Scientist: The target is a Rieske domain-containing protein from Bacilli: MTKIFATKKSKLIPRVGRLITVDGKNIAIFQTTSGSIHALADYCPLTEAPILEGIVSGDFLYEPMREYKISLVTGEIQEPDEGQVTVYPVELSGEDIYLEV

The starting antibody Fv, with its heavy (HC) and light (LC) chains each numbered sequentially, is: VH: EVQLVESGAEVKKPGSSVKVSCKASGDTLNILGISWVRQAPGQGLEWMGGIITVLGYTNYAQKFQGRVTITADESTSTAYMELSSLRSEDTAVYYCAIGGFRLKGEISFSILFNVWGQGTTVTVSS VL: QSALTQPASVSGSLGQSVTISCTGSSSDIGYYGYVSWYQQHPGKAPNLMIYDTARRPGVSNRFSGSKSGNTASLTISGLQAEDEADYYCSSRTEDNTAVFGGGTKLTVL

This is the structural model for those sequences.
């Protein structure tokens, strides 16, 4: 895993996904209302479509096609559904957000 | 599951205004983005405008600029669309729809409208 | 502001296939653009079927989306009576707003 600068914290808007492309991978970065920052692959295996435009509530993302509930923390698609979205470790250094890709 | 419930049907006179409400309920407590889409009888869908509540950002289709005002109240999870100077051609069903929005450089409204209100019929007649 | 062009109507017999086109600019559809497809039955709100080329889960695999150049296409195979509806494409505009095509009425013969 390589640590890569992603964006600044000031460029995030709570509950609004921000898209970053790194080495051909599309990564969606979300900030919750509690201030936690999460980076997930912009791809849901159940829809085969991006998750970026989903609705963030608490530590969960409801993806835009069918509102599958995805944990921002673990990337797990919540019961009664099954699946996994890749989560990338996030480090915050001052205002700088780094991802381990 | 998110549901959108719109206010009831309205009958209005030309020159007046109408304000339609759209209340979100279900697992999502806050509305992130709401678009308004209307459909005149026998006609197609027409995007009017939208609001991105966390940004306080509104944008409107050019056709409605100056006549439409879209607002939201996050405390009640309700969005509003007000259309002024009503004419007979404003007779239509008015839908609200939840969609996401993209933040990639500039912000833009979604074309992923997966949750729709039931529609509010507004009739403009003398 | 870009306009999305759809045929006003299409028809097909039960069990056959039809294709509905949606043509716009390269910024609306082409390599950089995205399109959504909606089905609307009389008296109902529109229902999202396809985002770009990905089918919404739960939508029959008889529905497929594709795009080539500045044209997106919705193909419905194995036509059934319930497919009779109006179909709309939608895209983002250069002004960061949304637009719908004029709609296509599908008649199942």
């Amino acid at each position: 895993m390589t640590k890569i600068f992603a964006t600044k914290k000031s460029k995030l808007i709570p509950r609004v996904g921000r898209l970053i492309t790194v080495d051909g991978k599309n990564i969606a970065i979300f900030q919750t209302t509690s201030g936690s920052i999460h980076a997930l692959a912009d791809y849901c295996p159940l829809t085969e479509a991006p998750i970026l435009e989903g609705i963030v509530s608490g530590d969960f993302l409801y993806e835009p096609m069918r509102e599958y509930k995805i944990s921002l923390v673990t990337g797990e698609i919540q019961e009664p559904d099954e699946g996994q979205v890749t989560v990338y470790p996030v480090e915050l250094s001052g205002e700088d957000i780094y991802l381990e890709v | 599951e998110v549901q959108l419930v719109e206010s009831g049907a309205e009958v209005k006179k030309p020159g007046s205004s109408v304000k339609v409400s759209c209340k979100a309920s279900g697992d999502t407590l806050n509305i992130l983005g709401i678009s308004w889409v209307r459909q005149a009888p026998g006609q197609g869908l027409e995007w009017m405008g939208g609001i991105i509540t966390v940004l306080g950002y509104t944008n409107y289709a050019q056709k409605f600029q100056g006549r439409v005002t879209i607002t939201a109240d996050e405390s009640t999870s309700t969005a509003y669309m007000e259309l002024s100077s009503l004419r007979s051609e404003d007779t239509a069903v008015y839908y609200c729809a939840i969609g996401g929005f993209r933040l990639k450089g500039e912000i833009s409204f979604s074309i992923l409208f997966n949750v729709w209100g039931q529609g509010t019929t507004v009739t403009v007649s003398s | 502001q870009s306009a999305l062009t759809q045929p006003a109507s299409v028809s097909g017999s039960l069990g056959q296939s039809v294709t509905i086109s949606c043509t716009g600019s390269s910024s609306d559809i082409g390599y950089y653009g995205y399109v959504s497809w909606y089905q609307q039955h009389p008296g109902k709100a529109p229902n999202l079927m396809i985002y770009d080329t990905a089918r919404r889960p739960g939508v029959s695999n008889r529905f497929s989306g594709s795009k080539s150049g500045n044209t997106a296409s919705l193909t419905i195979s194995g036509l059934q009576a319930e497919d009779e509806a109006d179909y709309y494409c939608s895209s983002r505009t250069e002004d960061n707003t949304a637009v719908f095509g004029g709609g296509t009425k599908l008649t199942v013969l």

Colleague: All structures and outcomes here come from computed predictions of the interface, with no affinities measured.

Scientist: What happens with HC Lys104 to Gly, in CDR-H3?

Colleague: It is predicted to bind far better and becomes the incumbent, the design to build on. Lysine lies against target Leu19, whereas glycine hydrogen-bonds through its backbone to target Arg18. The pose shifts: HC Arg102 gains salt bridges to target Asp42 and Glu53, and HC Leu103 meets Arg18. CDR-H1 leaves target Ile55, and HC Asn114 loses its hydrogen bond to target Pro64. Removing the long side chain probably lets the loop settle better.

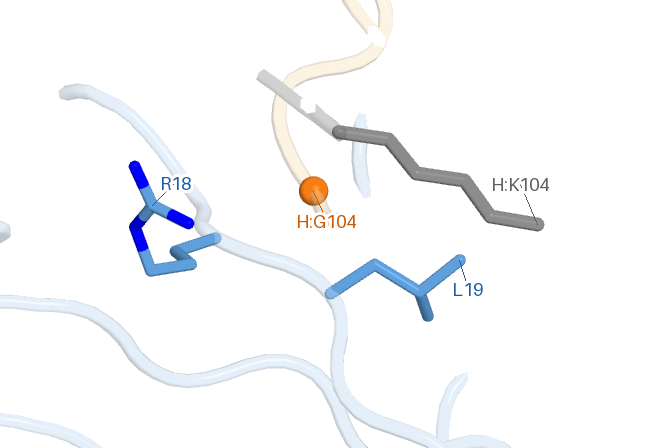
HC Lys104 to Gly, with the old side chain in gray, the new residue in orange, and target Arg18 and Leu19 in blue. Dashes in these pictures mark polar contacts in a single prediction; the text counts only contacts that most of the models share.

Scientist: And HC Leu112 to Phe, further along that loop?

Colleague: That design comes out far behind in the prediction. Leucine rests against target Pro64 and Met65. With phenylalanine no reliable pose emerges, so a poor fit for the larger ring is only a guess.

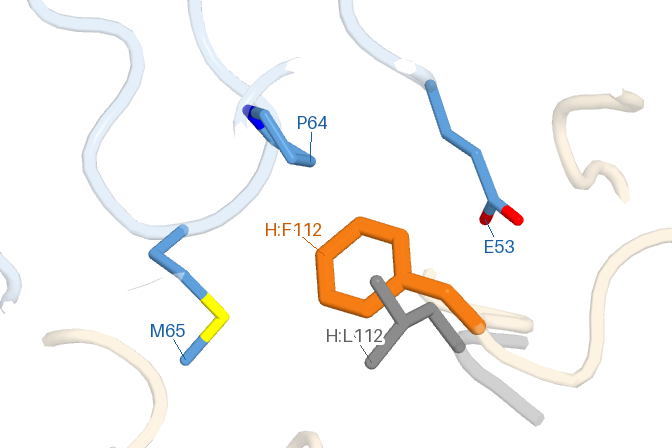
HC Leu112 to Phe, with target Glu53, Pro64 and Met65.

Scientist: What about HC Leu103 to Gly, also in CDR-H3?

Colleague: It is predicted to bind far worse. Leucine contacts target Arg18 and forms a backbone-to-backbone hydrogen bond with target Leu19. The glycine design cannot be placed with confidence; it may lack both a useful surface and some loop stiffness.

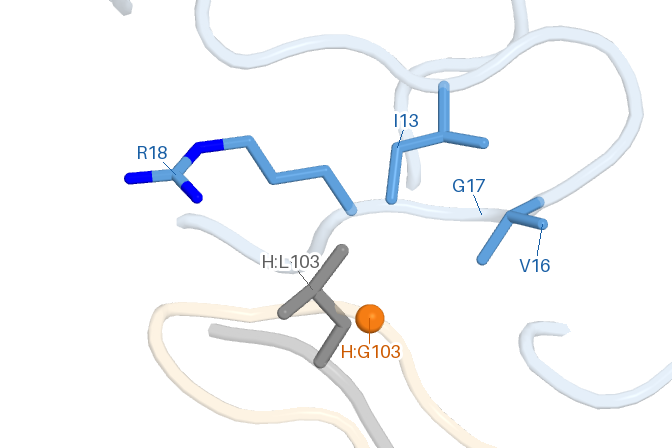
HC Leu103 to Gly, with target Ile13, Val16, Gly17 and Arg18.

Scientist: How does nearby HC Gly105 to Glu fare?

Colleague: It comes out ahead in the prediction, so Glu105 joins Gly104 in the incumbent. Neither glycine nor glutamate at 105 touches the target consistently, and the contacts do not explain the gain.

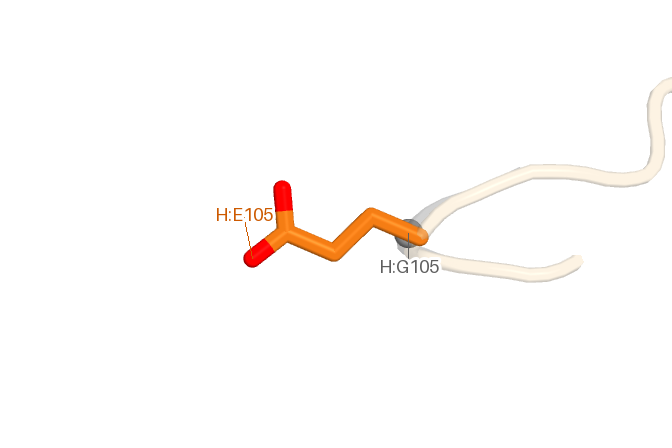
HC Gly105 to Glu, with no target residue close enough to draw.

Scientist: Back along CDR-H3, what does HC Leu112 to Tyr do?

Colleague: This design is predicted to bind worse than the incumbent. Tyrosine keeps contact with target Pro64 and reaches target Glu53, hydrogen-bonding to its backbone, but leaves Met65. LC Leu48, Tyr51 and Ala54 also lose contact with target Met65, Ala49 and Thr47, respectively. The new bond apparently does not repay the lost packing.

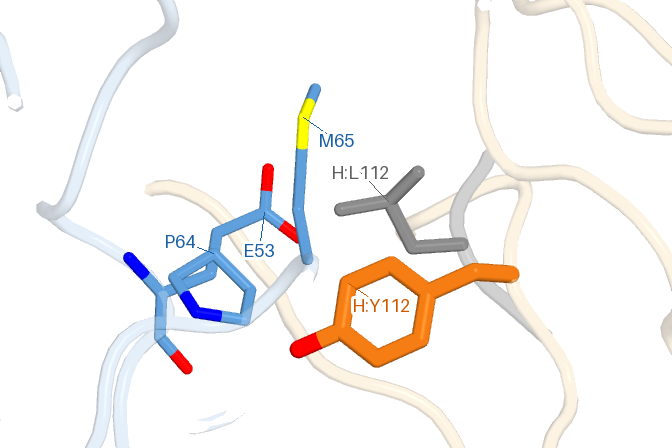
HC Leu112 to Tyr, shown with target Glu53, Pro64 and Met65.

Scientist: And HC Arg102 to Lys, in the same loop?

Colleague: It falls far behind in the prediction. Arginine forms salt bridges with target Asp42 and Glu53 while lying against Leu52. Lysine touches target Leu19 and Leu52 but makes neither bridge, and LC contacts with target Ala49 and Met65 drop away. Charge alone seems insufficient without arginine's reach and broad, branched tip.

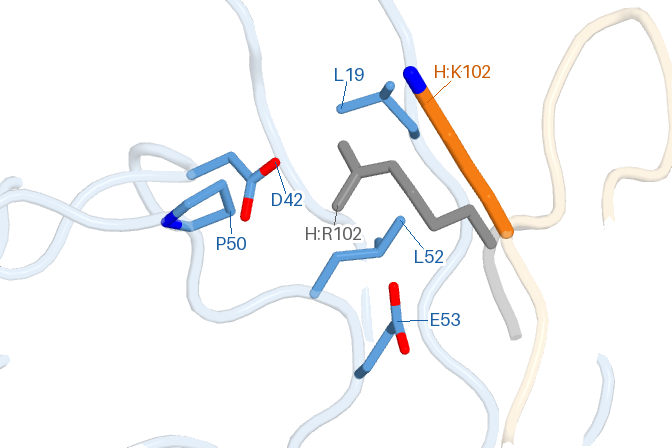
HC Arg102 to Lys, with target Leu19, Asp42, Pro50, Leu52 and Glu53.

Scientist: What does HC Leu103 to Gly do now that HC Glu105 is present?

Colleague: Again it is predicted to bind far worse. This time there is a pose, but a shifted one: the backbone hydrogen bond moves from target Leu19 to Gly17, and the Arg18 contact disappears. The HC picks up target Ile13 and Arg15, but HC Arg102 loses its bridge to target Asp42 and some LC packing goes. Leucine's side chain may hold the loop in register.

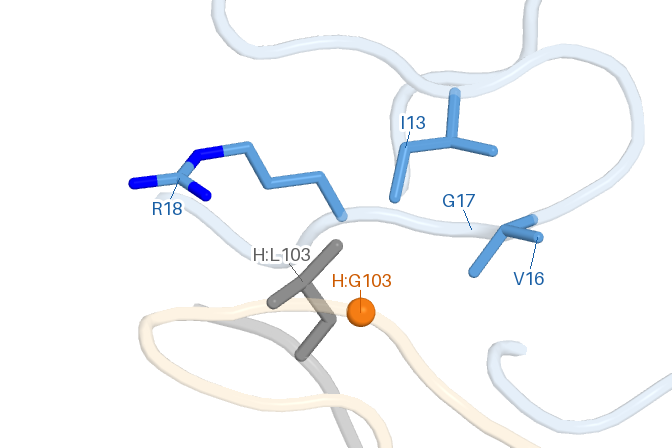
HC Leu103 to Gly, shown with target Ile13, Val16, Gly17 and Arg18.

Scientist: How about HC Leu112 to Lys?

Colleague: It comes out behind in the prediction. A hydrogen bond to the backbone of target Pro64 replaces leucine's packing against Pro64 and Met65, and the same LC contacts vanish as with tyrosine. Together, the substitutions here suggest that this nonpolar patch suits a medium-sized aliphatic side chain.

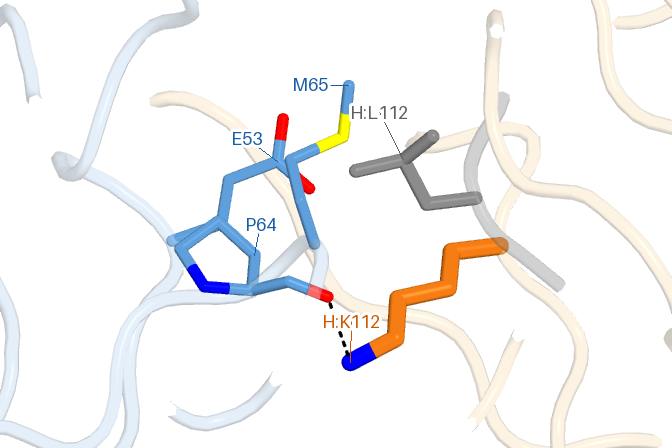
HC Leu112 to Lys, with target Glu53, Pro64 and Met65.

Scientist: In CDR-L3, what comes of LC Arg92 to Asn?

Colleague: The prediction is about level, so the incumbent stays. Arginine forms a salt bridge with target Glu53, while asparagine has no lasting contact. That bridge looks dispensable, perhaps because HC Arg102 and Ser110 already engage the same glutamate.

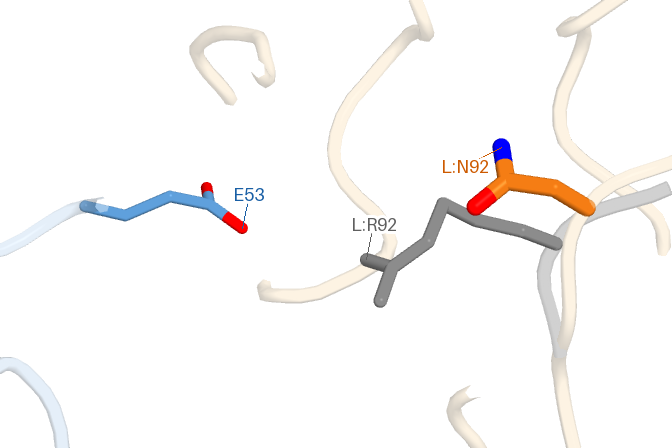
LC Arg92 to Asn, with target Glu53.

Scientist: And HC Gly104 to Lys, restoring the starting residue beside HC Glu105?

Colleague: That design is predicted to bind far worse. Lysine keeps the backbone hydrogen bond to target Arg18 and touches target Leu19 again. Despite new contacts elsewhere with target Ile13 and Met65, HC Arg102 loses its bridge to target Asp42, and LC contacts with target Ala49 and Thr47 are lost. Since the Arg18 bond survives, glycine's advantage more likely lies in making room.

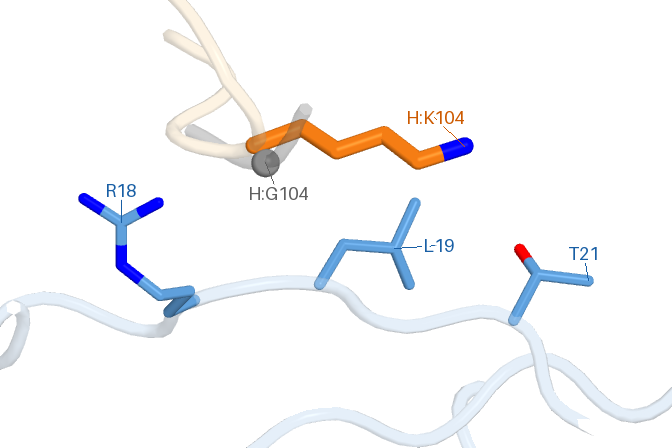
HC Gly104 to Lys, with target Arg18, Leu19 and Thr21.

Scientist: What about HC Arg102 to Leu?

Colleague: It ends up far behind in the prediction. Leucine still touches target Leu52 but cannot form salt bridges with Asp42 or Glu53. LC Tyr34 gains a hydrogen bond to that aspartate, while LC Arg56 loses its bonds to the target backbone at Pro64 and Met65. As with lysine, contact with Leu52 appears to be no substitute for pairing with the acids.

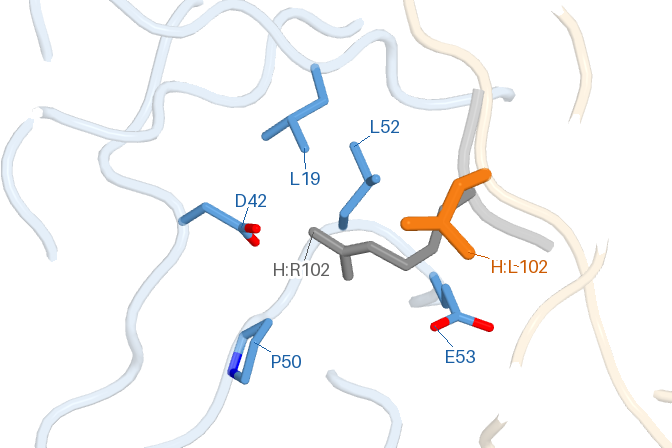
HC Arg102 to Leu, with target Leu19, Asp42, Pro50, Leu52 and Glu53.

Scientist: How does HC Ser110 to Ile, in CDR-H3, compare?

Colleague: It is predicted to bind far worse. Serine hydrogen-bonds to target Glu53, and the isoleucine design has no trustworthy pose. Losing the hydroxyl, adding branched bulk beside a charged group, or both could be responsible.

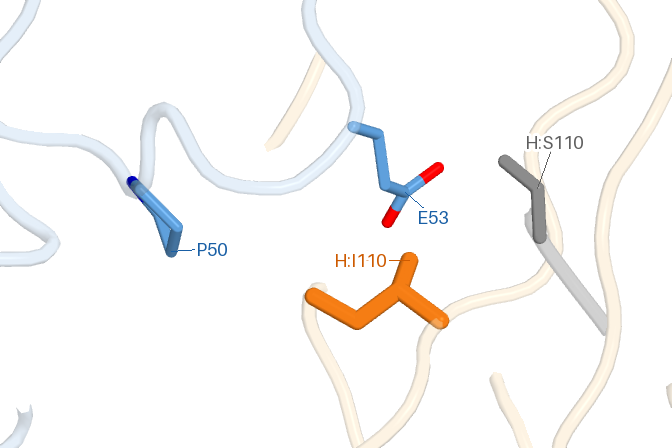
HC Ser110 to Ile, laid onto the earlier design's pose, with target Pro50 and Glu53.

Scientist: And the framework substitution LC Tyr51 to Phe?

Colleague: It is predicted to bind about as well, and the incumbent keeps tyrosine. The ring still meets target Ala49 and Met65, though it no longer touches Pro50. The hydroxyl seems to add little.

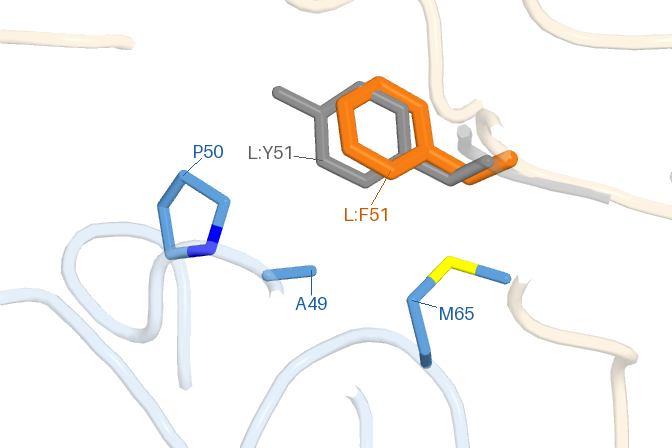
LC Tyr51 to Phe, with target Ala49, Pro50 and Met65.

Scientist: What does HC Ile31 to Val do in CDR-H1?

Colleague: It roughly ties in the prediction and is not carried forward. Isoleucine only grazes target Arg15, and valine makes fuller contact, but either branched side chain appears to serve.

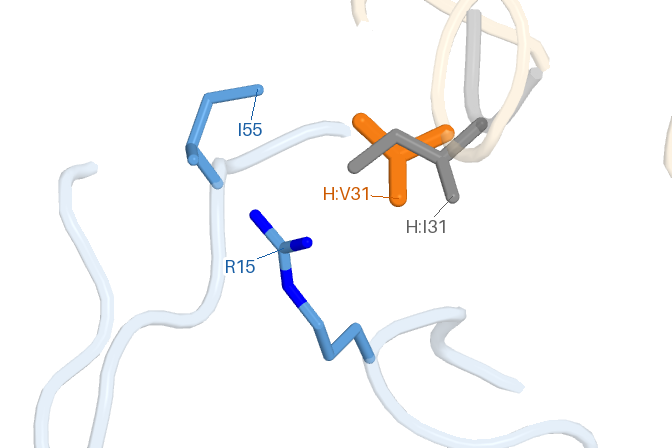
HC Ile31 to Val, with target Arg15 and Ile55.

Scientist: What about LC Pro57 to Ser, in CDR-L2?

Colleague: This design is predicted to bind better and becomes the incumbent. Proline leans on target Arg66, whereas serine makes a backbone-to-backbone hydrogen bond with target Met65. Neighboring LC Arg56 gives up its bonds to the target backbone at Pro64 and Met65. Serine has the backbone NH and flexibility that proline lacks, which may make the trade worthwhile.

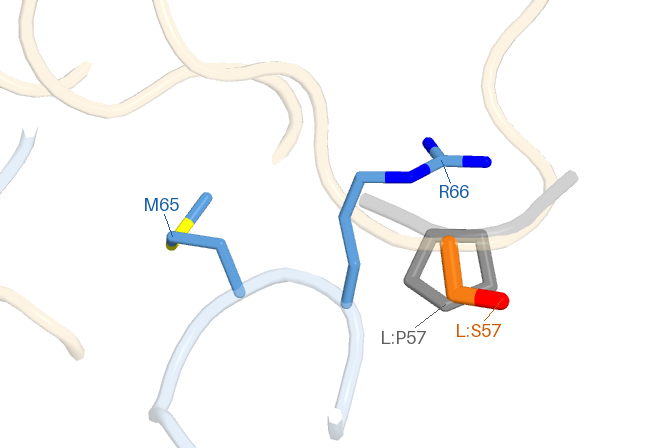
LC Pro57 to Ser, with target Met65 and Arg66.

Scientist: And LC Thr53 to Ser, in the same loop?

Colleague: Predicted binding is essentially unchanged, so threonine stays. Both residues only brush target Thr47 and Glu48, which probably leaves threonine's methyl group little to do.

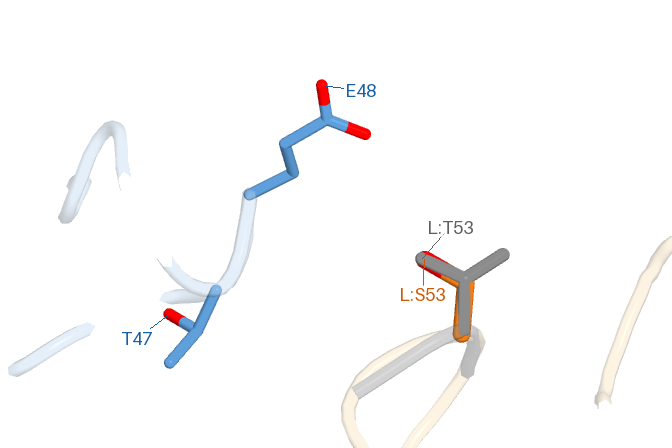
LC Thr53 to Ser, with target Thr47 and Glu48.

Scientist: How does HC Phe101 to Gly fare in CDR-H3?

Colleague: It comes out behind in the prediction. Phenylalanine rests on target Val16, while glycine makes no stable contact. New HC contacts appear with target Ile13 and Glu53, but HC Arg102 loses its bridge to target Asp42, HC Leu112 leaves target Met65, and LC Arg55 loses its backbone hydrogen bond to target Arg66. The ring may brace the loop as well as cover the valine.

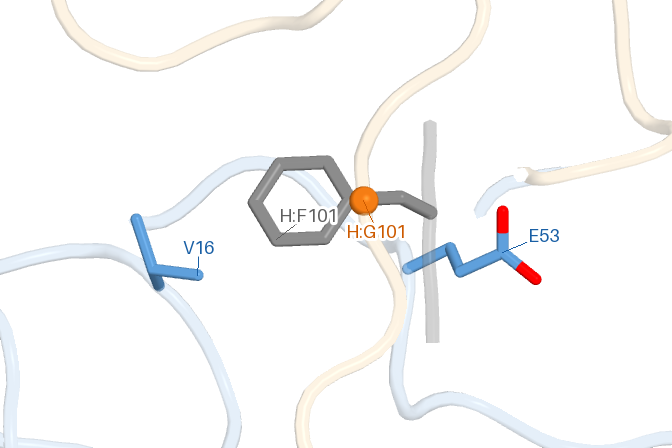
HC Phe101 to Gly, with target Val16 and Glu53.

Scientist: Which design is best overall?

Colleague: The one combining HC Lys104 to Gly, HC Gly105 to Glu and LC Pro57 to Ser. It has a confidently modelled interface and is predicted to bind far better than the start: VH: EVQLVESGAEVKKPGSSVKVSCKASGDTLNILGISWVRQAPGQGLEWMGGIITVLGYTNYAQKFQGRVTITADESTSTAYMELSSLRSEDTAVYYCAIGGFRLGEEISFSILFNVWGQGTTVTVSS VL: QSALTQPASVSGSLGQSVTISCTGSSSDIGYYGYVSWYQQHPGKAPNLMIYDTARRSGVSNRFSGSKSGNTASLTISGLQAEDEADYYCSSRTEDNTAVFGGGTKLTVL

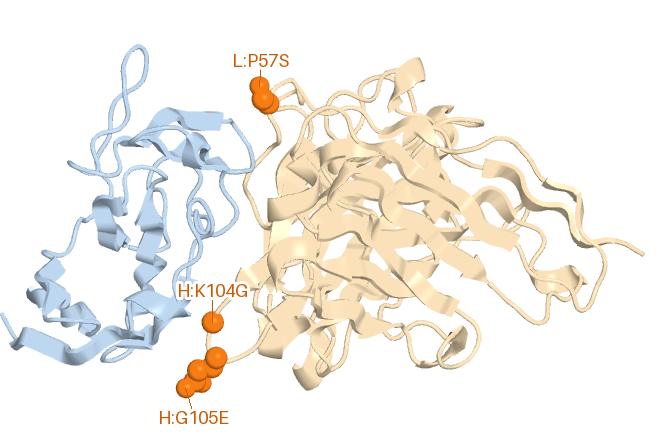
The whole final complex, with the target in pale blue, the binder in pale orange, and side chains that differ from the start as orange spheres.

Scientist: So what does this target want from a binder?

Colleague: The predictions favor an interface carried by CDR-H3. The target's acidic pair, Asp42 and Glu53, is best met by arginine at HC 102, with a small, polar serine at HC 110 also bonding to Glu53. Hydrophobic side chains are preferred around them: HC Phe101 on target Val16, HC Leu103 along the strand at target Arg18 and Leu19, and HC Leu112 on target Pro64 and Met65. Glycine is favored over lysine at HC 104, and glutamate over glycine at HC 105, the latter for unclear reasons. The LC gathers around target Met65, where serine at LC 57 allows a backbone hydrogen bond.

The predictions tolerate conservative substitutions at HC 31, LC 51 and LC 53, and the loss of the salt bridge at LC 92. They argue against lysine or leucine at HC 102, glycine at HC 101 or 103, isoleucine at HC 110, and aromatic rings or lysine at HC 112, even where the replacement brings a new hydrogen bond.